# Shaping a minibinder against a GntR family protein

The target is a GntR family regulatory protein from Lactonifactor, possibly just one domain of it: MFYNEKNIKRVKSLITSTNTANAVMDYLKEQIINGGYKPGEKINIDELSKEIQISKIPIREALMQLQPIGLVDYTANVGMRVAAIDNDEAADILEVLSLLTGREYTLGRLKADGAMSVYQELMGYANICSNSHLKEVIQIYSNQLLLWREE

The site is mostly helical, mixing hydrophobic patches with polar side chains. Against it sits a three-helix minibinder of 64 residues, starting as: MSEAELVKKLILLIIQGIQAYNKDDPKLESIEKQIVETAKELQKYMDSSPFSEYRKSIIKRVLN

Structure prediction before any mutation:
Amino acid sequence: MFYNEKNIKRVKSLITSTNTANAVMDYLKEQIINGGYKPGEKINIDELSKEIQISKIPIREALMQLQPIGLVDYTANVGMRVAAIDNDEAADILEVLSLLTGREYTLGRLKADGAMSVYQELMGYANICSNSHLKEVIQIYSNQLLLWREE
Amino acid sequence: MSEAELVKKLILLIIQGIQAYNKDDPKLESIEKQIVETAKELQKYMDSSPFSEYRKSIIKRVLN
């Protein structure tokens, strides 16, 4: 009984302290990382607004924050899409991640092991990383690898 | 229901709770209970799976 009261109190605190745009951003990140969107898939703000029953303003705010971390692209005359990276971009990202981790990540390894396998290894490294800025950079680039469009 | 589907459900319920709170919607109490129940379902998967710390942090915010 008393643990249920504690859990409800925590939920009330969460609801009253969470910005709507940040909650929408968490939702979109989860969908992108777990394959709920395909690389390059169009994001229809009107449809999303109806699906999750949130106005368009916090949805646009969430999408704008996902753009600088490389999960969403805006292209004039096309609109908002989940990002997609080609082999050249993936190789460039892997070069950065190799320098940061001291490990060797190559496009060949990405093709052989798959993006999720490489991602999970990188998240293992980030989880034990004590430098918060290094951890953040590894997480940002590793998330982008999940949007690699295999050719 | 898969773990990924439960995480999606949990985040959507939180969004709905924020909306209900802002509108003084009487459904808020029901939504709060569903958030707790969904987090408890997710916790069962965490005990049987070496899953990412990201998903564990969502459950900790609700249950701990």
């Amino acid at each position: 009984m008393f643990y249920n009261e504690k859990n409800i109190k925590r939920v009330k605190s969460l609801i009253t302290s969470t910005n709507t745009a940040n909650a929408v951003m968490d939702y979109l990140k989860e969908q992108i990382i777990n394959g709920g969107y395909k690389p390059g898939e169009k994001i229809n703000i009107d449809e999303l607004s109806k699906e999750i029953q949130i106005s368009k303003i916090p949805i646009r705010e969430a999408l704008m924050q996902l753009q600088p971390i490389g999960l969403v692209d805006y292209t004039a005359n096309v609109g908002m899409r989940v990002a997609a990276i080609d082999n050249d971009e993936a190789a460039d990202i892997l070069e950065v991640l190799s320098l940061l981790t001291g490990r060797e990540y190559t496009l060949g390894r990405l093709k052989a092991d798959g993006a999720m396998s490489v991602y999970q290894e990188l998240m293992g490294y980030a989880n034990i990383c004590s430098n918060s800025h290094l951890k953040e950079v590894i997480q940002i680039y590793s998330n982008q690898l999940l949007l690699w469009r295999e050719e | 229901m898969s773990e990924a589907e439960l995480v999606k459900k949990l985040i959507l319920l939180i969004i709905q709770g924020i909306q209900a709170y802002n509108k003084d919607d009487p459904k808020l109490e029901s939504i709060e209970k569903q958030i707790v129940e969904t987090a408890k379902e997710l916790q069962k998967y965490m005990d049987s799976s070496p899953f990412s710390e990201y998903r564990k942090s969502i459950i900790k915010r609700v249950l701990n």

All structures and outcomes here are computed rather than measured, so real binding may differ. Each trial mutates the running best and is compared with it, and only predicted gains are carried forward.

## Helix 2 and its neighbours

Q: What does Q19H/K40R do?

A: Predicted binding stays about the same. On binder helix 1, H19 gives up glutamine's hydrogen bond to the target's Q53 backbone and its contact with target I54. On helix 2, R40 trades contact with target Y3 for a hydrogen bond to N4, perhaps offsetting the loss.

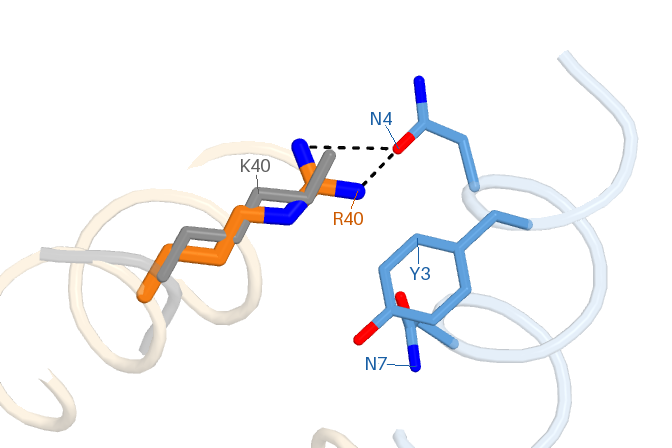
K40R beside target Y3, N4 and N7, with the old side chain gray, the new one orange and target residues blue. Dashes in these pictures mark polar contacts in a single prediction; the description keeps to bonds found in a majority of the models.

Q: How does E32D fare?

A: It is predicted to impair binding. Binder E32 lies against target V11 and K12, forming a salt bridge with the lysine. Aspartate keeps the charge but reaches only V11, suggesting that length matters here.

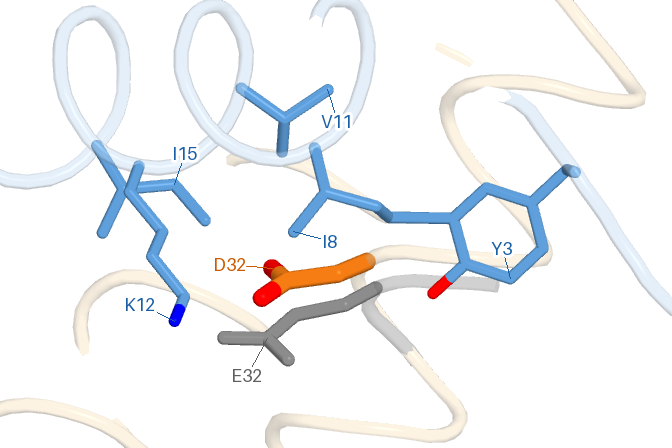
E32D with target I8, V11, K12 and I15.

## Around the target's Y27 helix

Q: What follows from L12M/Y54R?

A: The modelled interaction gets weaker. Binder M12 keeps leucine's contacts with target Y27 and I52. On helix 3, where tyrosine only brushed the target, R54 meets target K29 and forms a salt bridge with E30. These contacts do not explain the loss.

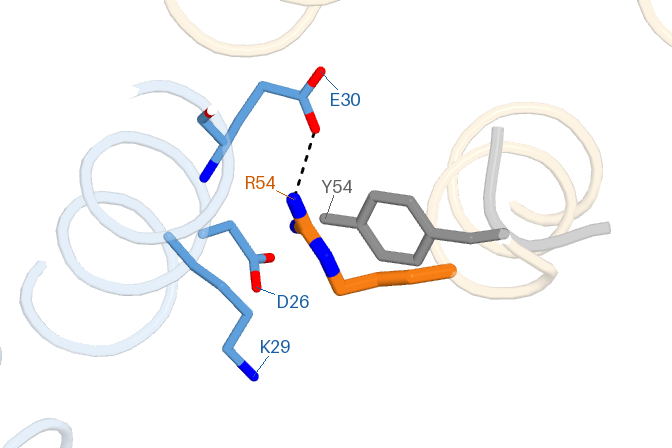
Y54R near target D26, K29 and E30.

Q: Does I15M change the prediction?

A: Not appreciably. The flexible methionine on helix 1 retains target A23, V24 and I54 and adds Y27 and I52. Isoleucine may already fill this hydrophobic patch well enough.

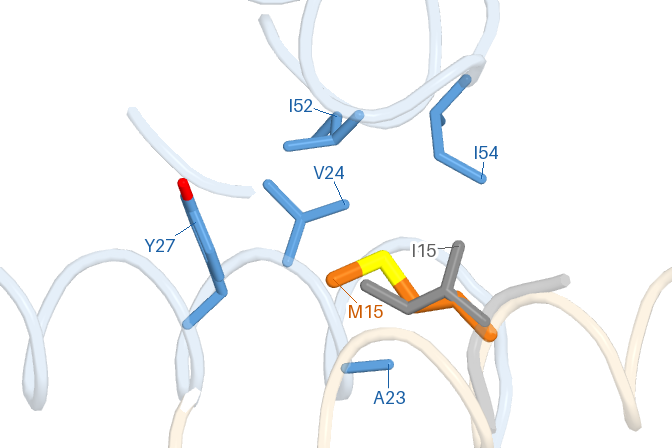
I15M among target A23, V24, Y27, I52 and I54.

## The patch around target V11

Q: What happens with I35Y/R55Q?

A: The predicted loss is large. Binder I35 previously rested on target V11, while binder R55 made a salt bridge with target E30 and a hydrogen bond to N34. The variant cannot be placed reliably, so its contacts are unknown, and neither mutation can be singled out.

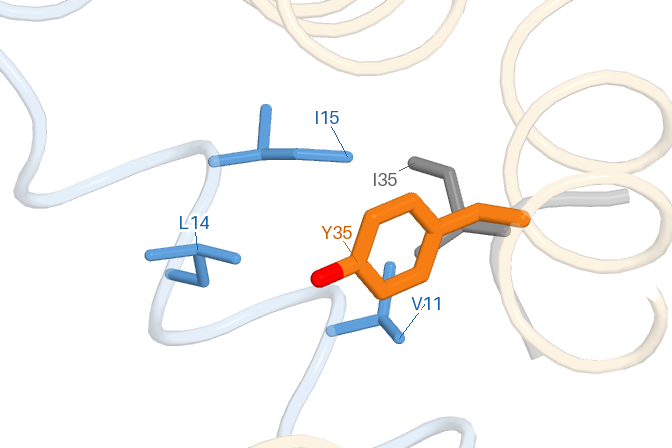
I35Y laid onto the earlier design's pose, beside target V11, L14 and I15.

Q: And I35T alone?

A: This is predicted to impair binding. Threonine still touches target V11, but being smaller and more polar than isoleucine, it probably covers that hydrophobic surface less well.

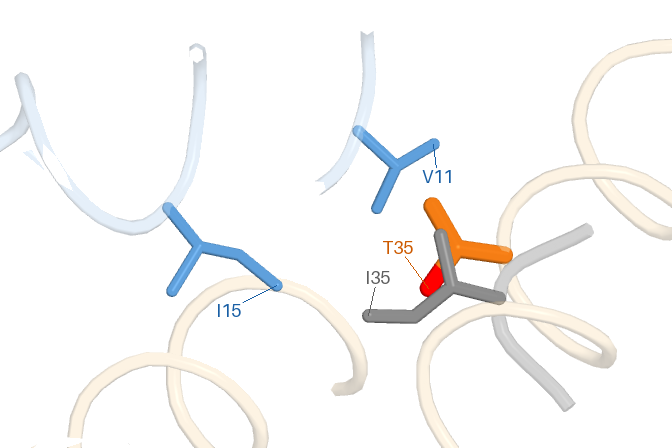
I35T with target V11 and I15.

Q: What comes of E32M/M46T?

A: The modelled interaction gets stronger, making this the running best. Binder M32 loses the salt bridge to target K12 but spreads across I8, V11, K12 and I15, a surface that plausibly suits a long, nonpolar chain. Binder loop position 46 has no lasting target contact before or after, though nearby P50 and F51 now meet target M116 and N34, respectively. Either mutation could contribute.

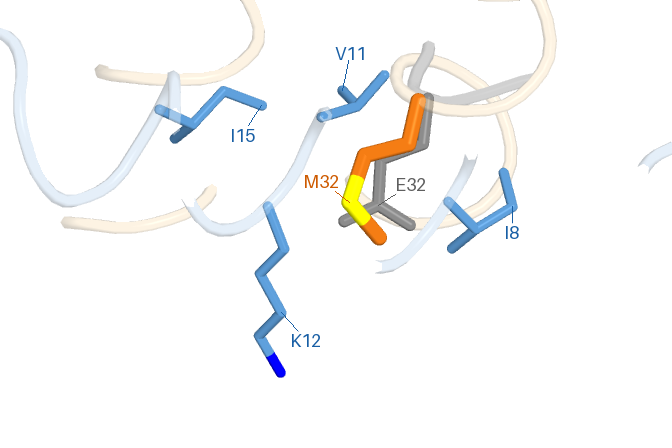
E32M with target I8, V11, K12 and I15.

## Helix 1 and the start of helix 3

Q: How does I15A/N22F compare?

A: It is predicted to impair binding severely. Binder A15 keeps target A23 but loses V24 and I54, while F22 only grazes target T18, where asparagine had no stable contact. An underfilled hydrophobic patch is a likely cause, though the pair leaves that unproven.

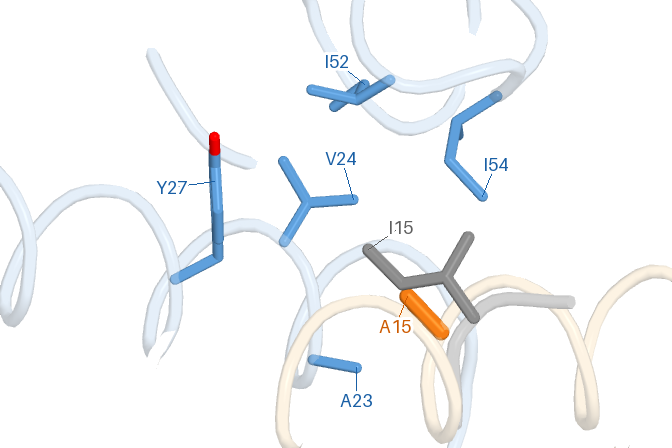
I15A among target A23, V24, Y27, I52 and I54.

Q: What is the effect of K8L?

A: Modelled binding holds level. In the running best, binder K8 touches target Y27 and forms a salt bridge with E51. Leucine keeps Y27 and exchanges the bridge for contact with target E30 and Q31, apparently an even trade.

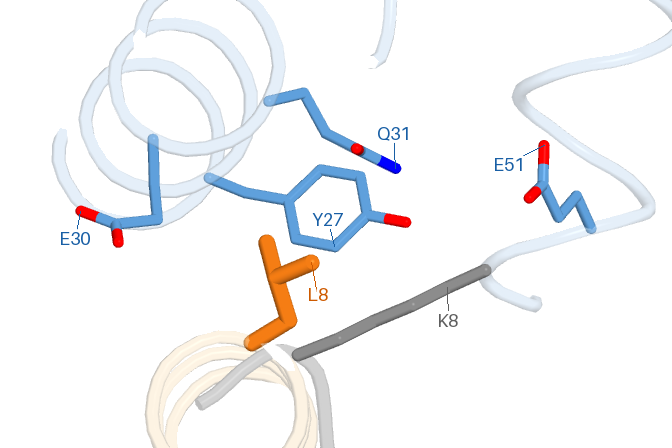
K8L near target Y27, E30, Q31 and E51.

Q: Where does E53P lead?

A: To no clear predicted change. On helix 3, glutamate skims target N127, whereas proline settles against M123. Binder R55 regains its polar bonds to target E30 and N34 while binder P50 and F51 lose contacts, so the shifts may cancel.

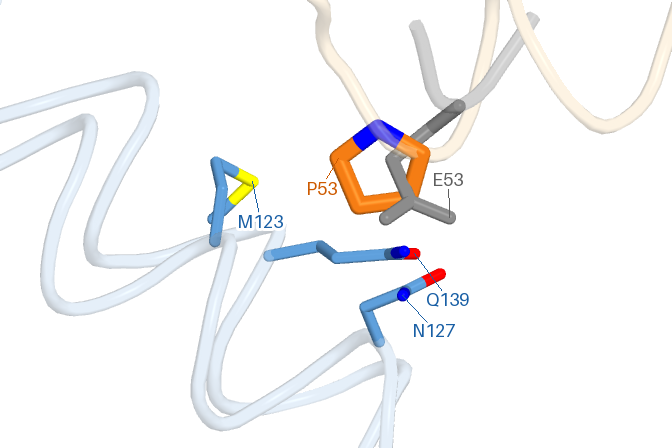
E53P with target M123, N127 and Q139.

Q: What does I11T bring?

A: A predicted gain, and it joins the running best. Binder I11 lay against target Y27 and E30; threonine keeps only Y27, while binder K8 picks up target Q31 and binder I15 picks up Y27. A smaller, more polar residue may sit more comfortably beside the acidic E30 and let helix 1 settle.

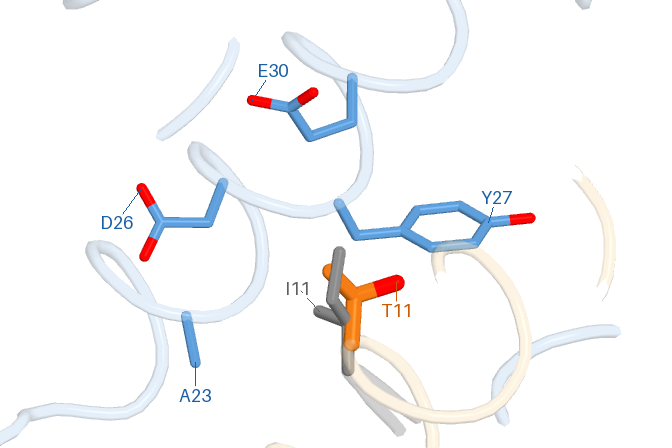
I11T beside target A23, D26, Y27 and E30.

Q: How about F51S?

A: It is predicted to improve binding greatly and is carried forward. In the loop before helix 3, phenylalanine leaned on target N34, whereas serine hydrogen bonds to both E30 and N34. A small hydroxyl group seems to match this polar spot better than an aromatic ring. Binder A4 also reaches target N34, and binder T11 and Y54 reach target D26.

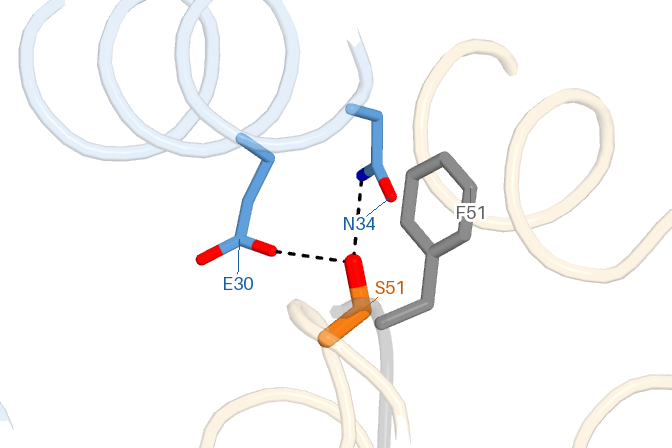
F51S with target E30 and N34.

## The edges of the interface

Q: Does the charge reversal K33E matter?

A: The modelled interaction is essentially unchanged. Either side chain on helix 2 only skirts target I8, so its charge probably has little to act on.

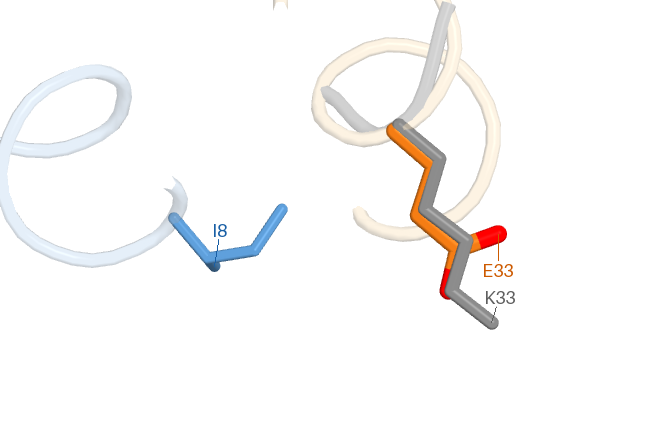
K33E near target I8.

Q: What about Q19E?

A: There is neither a predicted gain nor a loss. Binder E19 stays against target I54, and its hydrogen bond moves from the target's Q53 backbone to T20. One polar partner appears to substitute for the other.

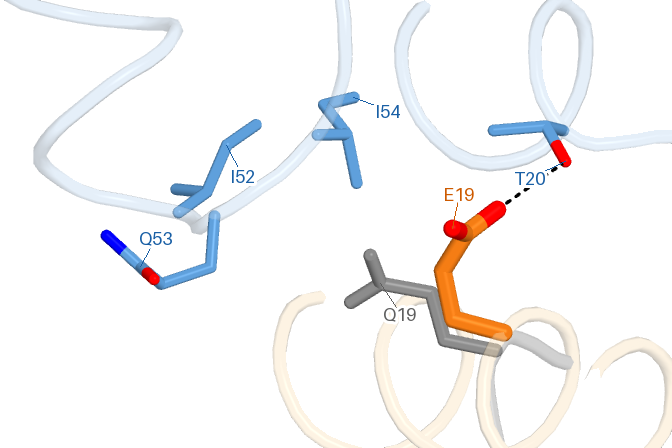
Q19E with target T20, I52, Q53 and I54.

## Along the target's first helix

Q: How does V62N turn out?

A: The modelled interaction gets much weaker. Near the end of helix 3, valine rests on target V11, but asparagine shifts to R10 and L14. Its amide makes no hydrogen bond to the target, probably a costly arrangement on a largely hydrophobic surface.

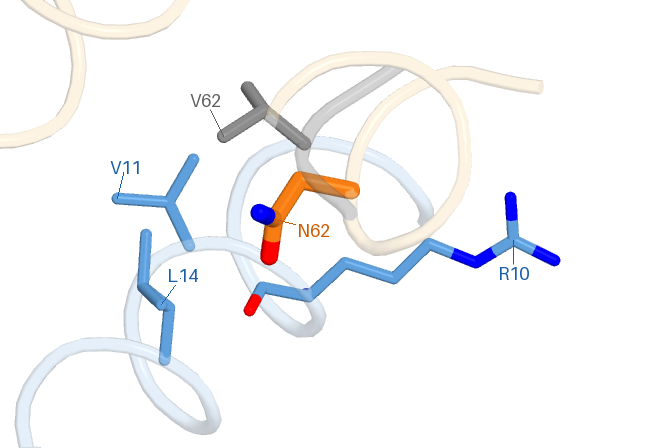
V62N beside target R10, V11 and L14.

Q: What does I18R/L28Y do?

A: It brings a large predicted loss, and the binder docks differently. Binder I18 sat against target I15 and T18; R18 instead forms salt bridges with target D73 and E89. Binder Y28 hydrogen bonds to target D92, where leucine had brushed target I15. These new bonds belong to another arrangement, possibly because the original cannot accommodate the bulkier, more polar pair.

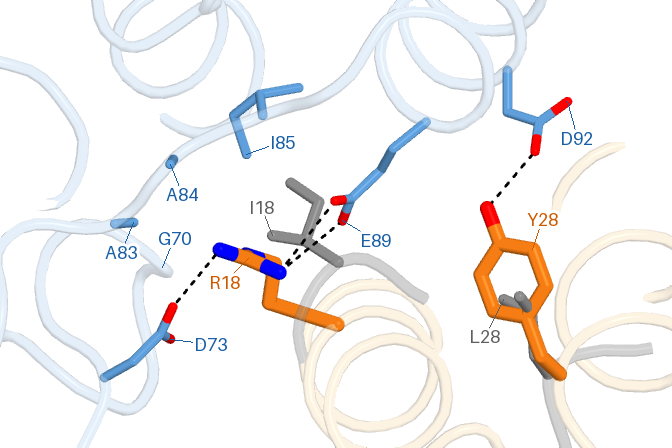
I18R/L28Y with the old binder laid onto the new pose, near target D73, I85, E89 and D92.

Q: And V62I?

A: Predicted binding is much the same. Isoleucine keeps target V11 and adds L14. Together with V62N, this suggests that hydrophobic character matters more here than exact size.

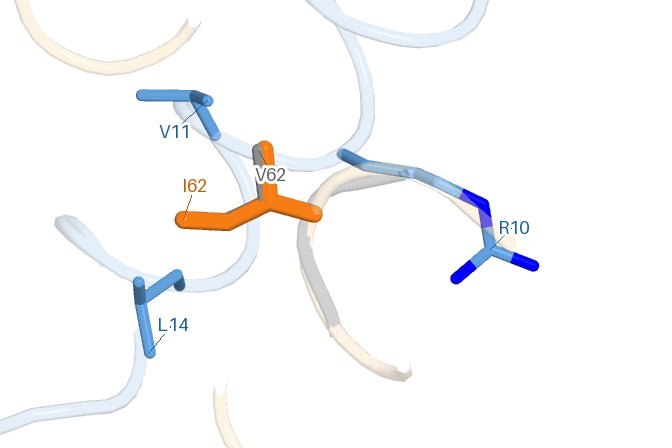
V62I beside target R10, V11 and L14.

## The whole interface

The overall best carries I11T/E32M/M46T/F51S and is predicted to bind far better than the start: MSEAELVKKLTLLIIQGIQAYNKDDPKLESIMKQIVETAKELQKYTDSSPSSEYRKSIIKRVLN

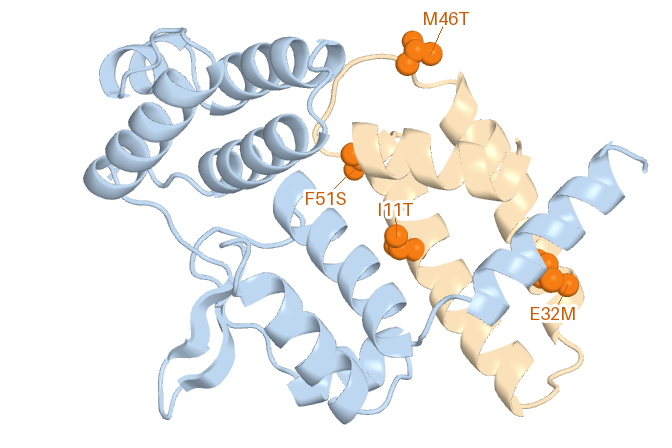
The final complex, with the target pale blue, the binder pale orange and side chains that differ from the start as orange spheres.

The predictions favor hydrophobic cover along the target's first helix: isoleucine at binder position 35, valine or isoleucine at 62, and probably methionine at 32 and isoleucine at 18, though the evidence for those two choices comes from paired mutations. Binder position 15 suits isoleucine or methionine, large enough to span target A23, V24 and I54.

Around target D26, E30 and N34, they favor small polar residues: threonine at binder position 11 and especially a hydrogen-bonding serine at 51. Binder positions 8, 19, 33, 40 and 53 tolerate the substitutions tried.

They argue against shrinking the side chains on the hydrophobic patches or making them more polar. They also give little reason to chase salt bridges for their own sake, since new ones appear even in designs with weaker modelled binding.